Biochemist: The target is a nematode BPM/SPOP BACK domain-containing protein: MCEQALCLNLTNENACETLILADLHSAEQLKHQAIDYINVHANEIMESDGWGCLVRDHPPLLAEVFRALATQQTPPIIMSHPPRKRLKHL

The starting nanobody, numbered sequentially like the target, is: EVQLVESGGGLVQPGGSLRLSCAASGRTFSTYAMGWFRQAPGKGRELVASISSSGDRSYYPDSVEGRFTISRDNAKRMVYLQMNSLRAEDTAVYYCAALELRPTYISYPYWGQGTQVTVSS

Predicted complex (target, then binder):
Amino acid sequence: MCEQALCLNLTNENACETLILADLHSAEQLKHQAIDYINVHANEIMESDGWGCLVRDHPPLLAEVFRALATQQTPPIIMSHPPRKRLKHL
Amino acid sequence: EVQLVESGGGLVQPGGSLRLSCAASGRTFSTYAMGWFRQAPGKGRELVASISSSGDRSYYPDSVEGRFTISRDNAKRMVYLQMNSLRAEDTAVYYCAALELRPTYISYPYWGQGTQVTVSS
Repeated sequence: MCEQALCLNLTNENACETLILADLHSAEQLKHQAIDYINVHANEIMESDGWGCLVRDHPPLLAEVFRALATQQTPPIIMSHPPRKRLKHL
Repeated sequence: EVQLVESGGGLVQPGGSLRLSCAASGRTFSTYAMGWFRQAPGKGRELVASISSSGDRSYYPDSVEGRFTISRDNAKRMVYLQMNSLRAEDTAVYYCAALELRPTYISYPYWGQGTQVTVSS
């Protein structure tokens, strides 16, 4: 073994690619970490090349990112369950 | 431990094609996802393709999408990179790598020694 290991921590530049790779490998913990990272840094990440790739080539993953974001914007009660039967009043 | 050996590099003209091979030896090749990286002089390593352990899913960055194809043969312990429509900017040393998933990052603990690809007239 002569090779030095490469470790790719999450950054604004690699977050979307990391999400795609985590999903490809069924790495659920990393996938959730990447989704959370993207949603925390969404303003910067939506301008990245990786976001473009996510939107064009991985729509189901984009839907997961959006679903996670929408859940975060639901009023938190340390929400274990978003309201499923929320009455429509709008 | 996995040992990886790349082959198939060489000199090719722009617009040409080249097929790289990665032979794996050692333990559980079929349990690893695999990737190809490249490194041009004075630059960092760039992922150009990744393939799932079963071979059913692949990823490419925009710079090579549509031109490069990764594949694997788990029975032969081989990973391949078919490179078409080559350009001068594809000139680099190409590395095969295995990856391990960590809770907060991706690790590539096993690498080959690399094979040179030169695209020049």

Structural biologist: All structures and binding outcomes here are computed predictions, not experimental measurements.

Biochemist: How would Tyr108→Leu in the binder's CDR3 change engagement with the target?

Structural biologist: It weakens predicted engagement, so the starting design remains the parent. Tyr108 rests against target Leu6, and their backbones share a hydrogen bond. The variant cannot be placed reliably. Leucine has the same backbone groups, so the ring's packing probably matters.

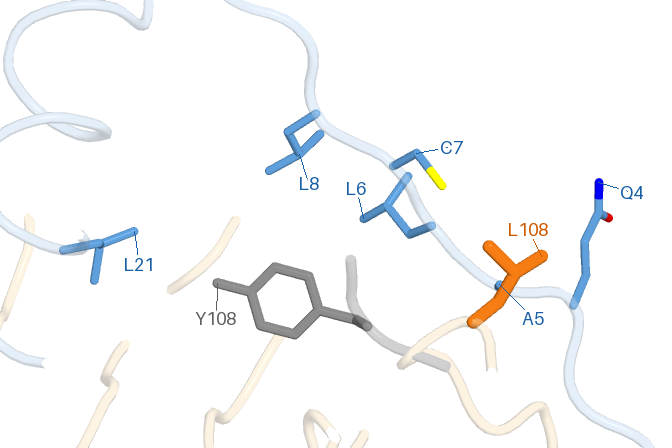
Tyr108→Leu overlaid on the parent's pose, with the old side chain gray, the new orange, and target residues including Leu6 and Leu8 blue. Each close-up shows one of several predicted models, with close polar atoms joined by dashes; only those that persist from model to model count as bonds in the text.

Biochemist: Do Ser52→Asn, Leu101→Phe and Thr104→Asn together make the binder stick better?

Structural biologist: Yes, predicted binding improves, and this becomes the parent. In CDR2, Asn52 packs against target His25, which serine only grazed. In CDR3, Phe101 keeps leucine's contacts with target His25 and Ala27 and adds Leu21 and Ala22, while Asn104 largely loses threonine's contact with target Gln33. The larger ring may cover this hydrophobic patch better, but no single mutation can take the credit.

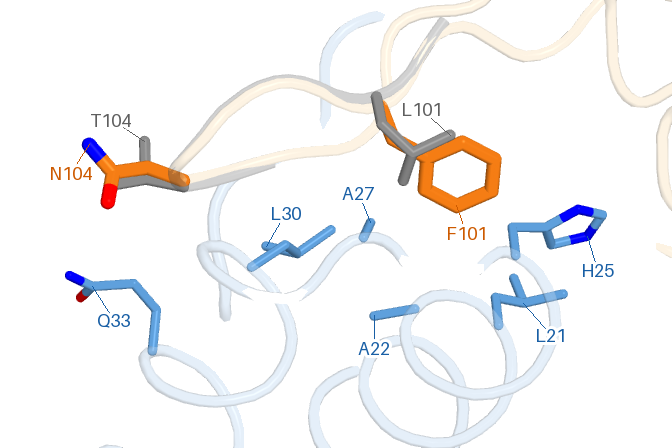
Leu101→Phe and Thr104→Asn beside target Leu21, Ala22, His25, Ala27 and Gln33.

Biochemist: Is Ser53→Asp a gain-of-affinity mutation?

Structural biologist: No, predicted affinity is about the same, and the parent stays. Neither residue at this CDR2 position holds a target contact. Binder Arg57 loses its hydrogen bond to the backbone of target Asp23, at no evident cost.

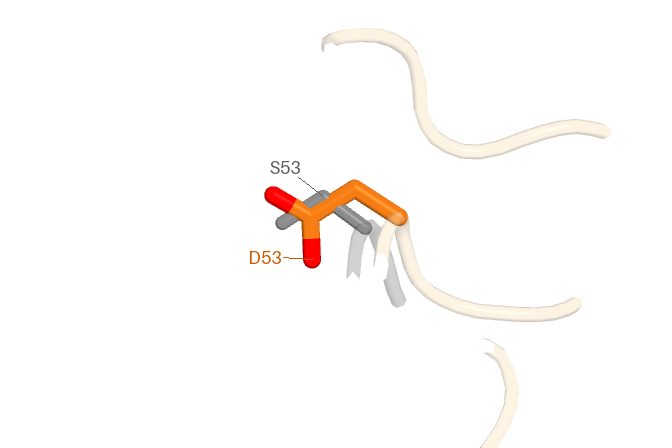
Ser53→Asp, with no target residue close enough to draw.

Biochemist: Is the neighbouring Ser54→Asp variant predicted to bind more strongly?

Structural biologist: No, it appears comparable and is set aside. Again neither side chain steadily engages the target, and the same Arg57 hydrogen bond disappears.

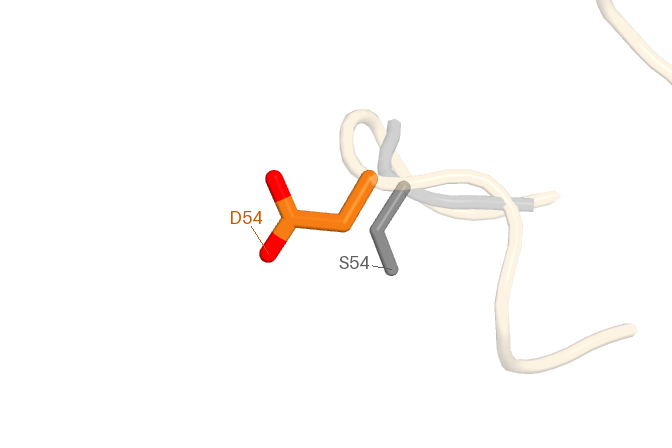
Ser54→Asp, with no target residue nearby.

Biochemist: How would Tyr59→Met in CDR2 change engagement?

Structural biologist: Modelled engagement weakens, so tyrosine stays. Tyr59 lies against target Glu17, Ile20 and Leu21 and hydrogen-bonds to Glu17. Methionine keeps the two hydrophobic contacts but loses Glu17, which a new hydrogen bond between binder Asn104 and target Gln33 apparently cannot offset.

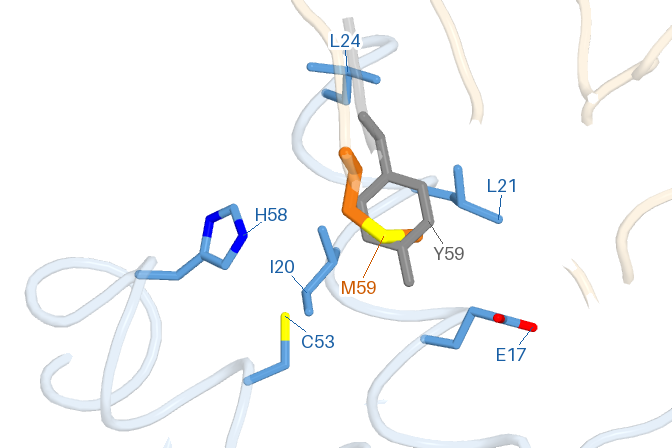
Tyr59→Met beside target Glu17, Ile20 and Leu21.

Biochemist: Does combining Tyr59→Glu, Asn104→Asp and Tyr105→Val improve binding?

Structural biologist: No, predicted binding is far worse, and none is kept. In the parent, Tyr59 bonds to target Glu17, Tyr105 packs against target Cys7, and Asn104 makes only glancing contacts. The variant has no dependable placement. An acid facing Glu17 could be repelled, but this step cannot separate the three effects.

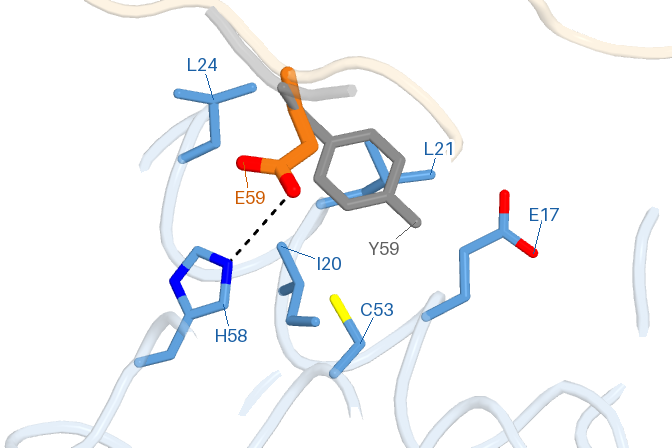
Tyr59→Glu, from the combined variant, beside target Glu17, Ile20 and Leu21.

Biochemist: Does Leu99→Ile in CDR3 gain affinity?

Structural biologist: Yes, computed affinity improves, making this the parent. Neither side chain has a stable target contact, and packing is lost between binder Ala33 and target His25, and between binder Phe101 and target Ala22. The contacts don't explain the gain.

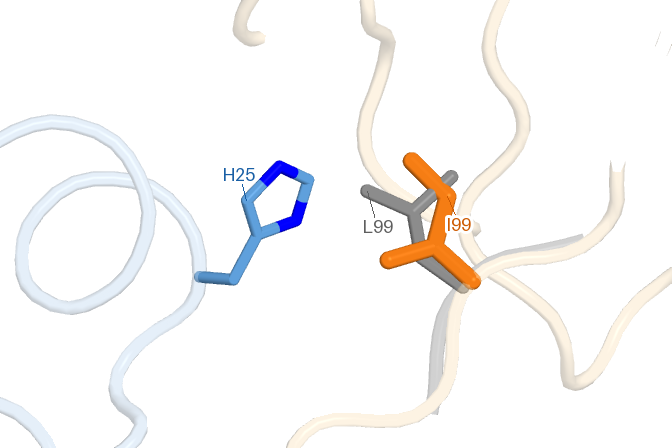
Leu99→Ile near target His25.

Biochemist: Is Tyr59→Glu alone predicted to bind more strongly?

Structural biologist: No, it appears to bind far more weakly and is dropped. In this parent, tyrosine touches target Leu24 as well as Glu17, Ile20 and Leu21. With glutamate, no convincing complex forms, plausibly because its charge suits neither the neighbouring acid nor the hydrophobic surface.

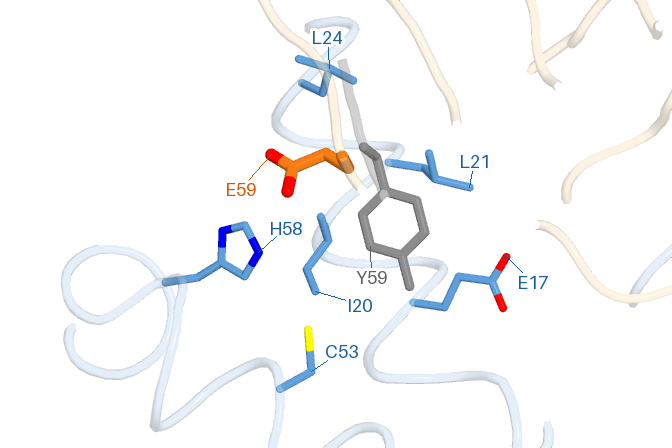
Tyr59→Glu beside target Glu17, Ile20, Leu21 and Leu24.

Biochemist: How would Thr28→Ser in CDR1 change engagement?

Structural biologist: Predicted engagement is essentially unchanged, so the parent stands. Neither residue makes lasting contact with the target. Binder Ala33 gains packing with target His25, and binder Arg57 a salt bridge to target Asp23, without net benefit.

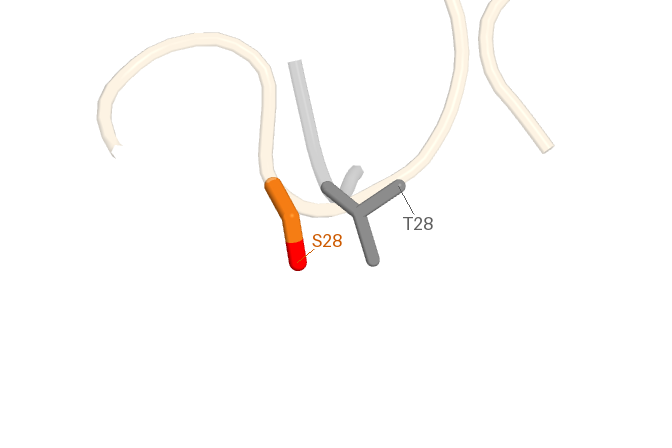
Thr28→Ser, with no target residue within drawing range.

Biochemist: Does Tyr59→Leu make the binder stick better?

Structural biologist: No, modelled binding is far worse, and tyrosine remains. The variant's placement is uncertain. Leucine offers neither the flat ring that covers target Ile20 and Leu21 nor a hydroxyl for Glu17, so hydrophobicity alone seems insufficient.

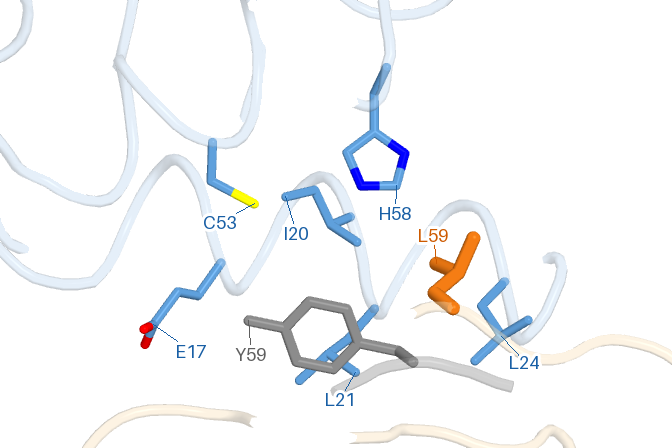
Tyr59→Leu beside target Glu17, Ile20, Leu21 and Leu24.

Biochemist: Is Ser107→Ala in CDR3 a gain-of-affinity mutation?

Structural biologist: No, expected affinity stays level, and serine is retained. It only brushes target Ala5, Leu6 and Cys7, and alanine brushes the latter two, suggesting the hydroxyl contributes little.

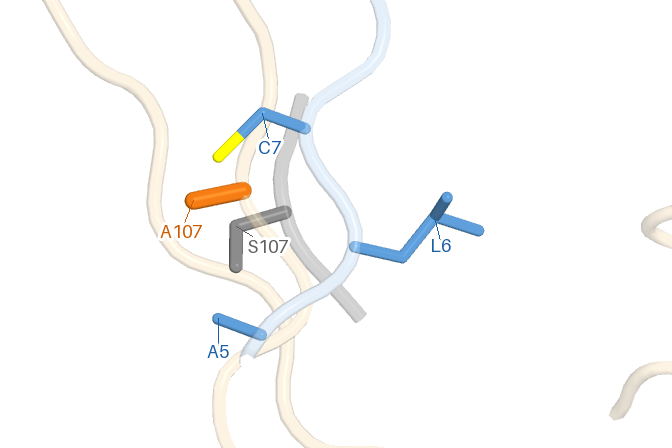
Ser107→Ala beside target Ala5, Leu6 and Cys7.

Biochemist: Is a variant with Ser50→Gly, Ser58→Ile and Pro103→Glu predicted to bind more strongly?

Structural biologist: No, it appears much weaker and is discarded. The parent's two CDR2 serines only skim the target, whereas Pro103 in CDR3 packs against target Gln29 and shares a backbone hydrogen bond with target Leu30. No trustworthy arrangement emerges for the variant. Losing proline's rigidity may unsettle the loop, though either other mutation could contribute.

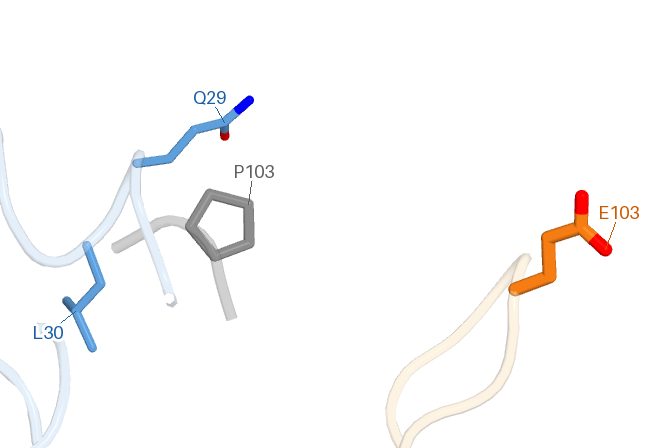
Pro103→Glu overlaid on the parent's pose beside target Gln29 and Leu30.

Biochemist: How would Phe101→Ser change engagement?

Structural biologist: It greatly weakens predicted engagement, so phenylalanine stays. The ring covers target Leu21, His25 and Ala27, while the serine variant cannot be positioned with confidence. A small polar side chain probably leaves that patch unfilled.

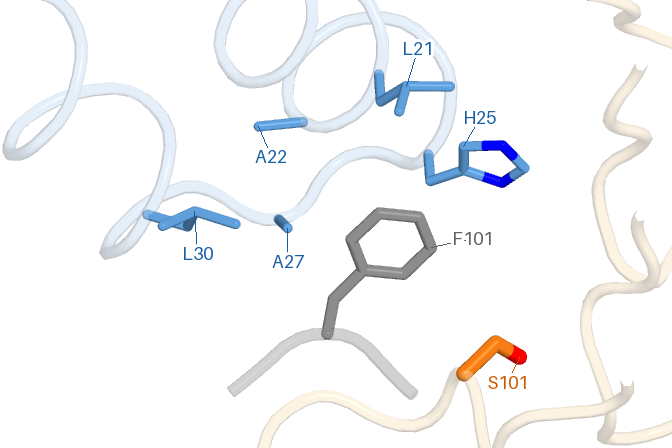
Phe101→Ser overlaid on the parent's pose beside target Leu21, His25 and Ala27.

Biochemist: Does Ala33→Gly in CDR1 help the binder stick?

Structural biologist: Yes, predicted binding improves greatly, and this becomes the parent. Both residues merely graze target His25, but binder Asn52 gains packing against target Leu24 and His25, and binder Arg57 gains the salt bridge to target Asp23. Target Leu24 loses its backbone hydrogen bond with Arg57 and its packing with binder Tyr59. Removing the methyl may give CDR2 room to settle against the helix.

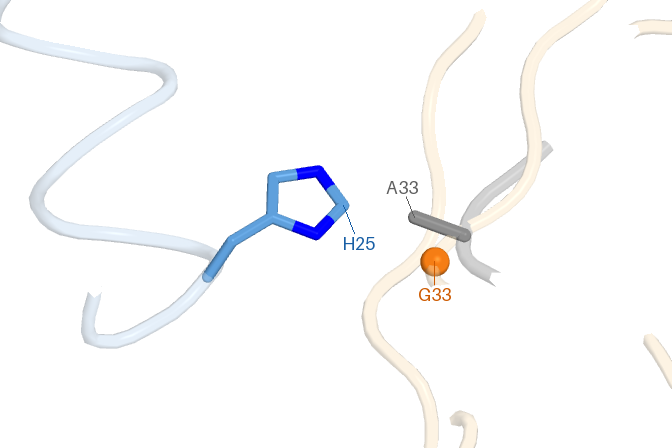
Ala33→Gly beside target His25.

Biochemist: Does Gly33→Lys gain affinity?

Structural biologist: No, it reduces predicted affinity, so glycine stays. Lysine packs against target His25, but binder Asn52 loses its hold on target Leu24 and His25. Bulk here seems to buy a direct contact at a neighbour's expense.

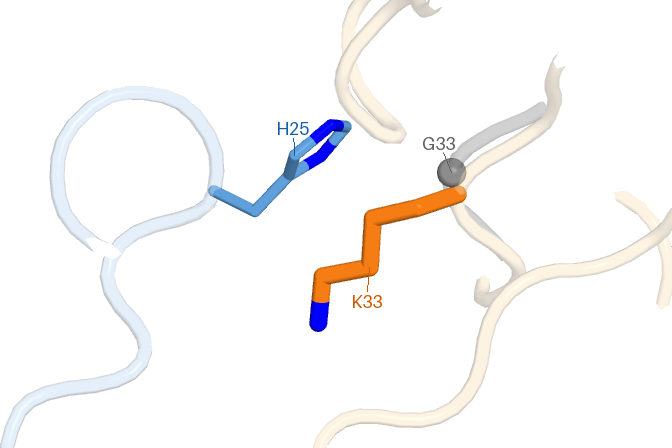
Gly33→Lys beside target His25.

Biochemist: Are Arg57→Thr, Ser58→Thr and Tyr59→Phe together predicted to strengthen binding?

Structural biologist: No, binding appears far weaker, and the parent stands. Thr57 still touches target Leu24 but lacks arginine's salt bridge and hydrogen bond to Asp23. Phe59 preserves ring packing without the hydrogen bond to target Glu17, and position 58 remains marginal. Among other shifts, binder Ser50 loses a hydrogen bond to target His25, while binder Arg45 gains a salt bridge to target Glu3. The lost polar contacts are a likely cause, though no mutation is isolated.

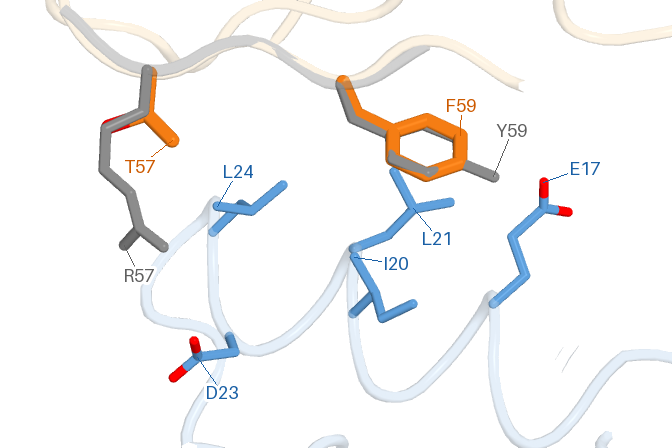
Arg57→Thr and Tyr59→Phe beside target Glu17, Ile20, Leu21, Asp23 and Leu24.

Biochemist: Which design is best overall?

Structural biologist: The one carrying Ala33→Gly, Ser52→Asn, Leu99→Ile, Leu101→Phe and Thr104→Asn, predicted to bind far better than the start, with a confidently modelled interface: EVQLVESGGGLVQPGGSLRLSCAASGRTFSTYGMGWFRQAPGKGRELVASINSSGDRSYYPDSVEGRFTISRDNAKRMVYLQMNSLRAEDTAVYYCAAIEFRPNYISYPYWGQGTQVTVSS

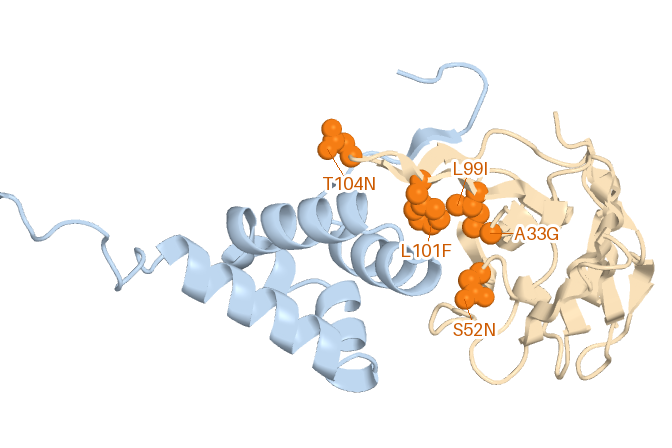
The final complex, with the target pale blue, the binder pale orange, and side chains differing from the start as orange spheres.

Biochemist: What does this target want from a binder?

Structural biologist: The predictions favor three aromatic binder residues: Tyr59 against target Ile20 and Leu21, with its hydroxyl reaching Glu17; Phe101 over target Leu21, His25, Ala27 and Leu30; and Tyr108 against target Leu6 and Leu8. Binder Ile106 and Tyr108 also pair their backbones with the target's strand, while binder Arg57 and Asp62 form salt bridges with target Asp23 and Arg56, respectively, although those interactions are not tested separately.

They also favor glycine at binder position 33, apparently leaving room for Asn52, and isoleucine at 99, for unclear reasons. The mutations at 28, 53, 54 and 107 make little predicted difference. What they disfavor is bulk at 33, an acid or aliphatic side chain at 59, serine at 101 and leucine at 108.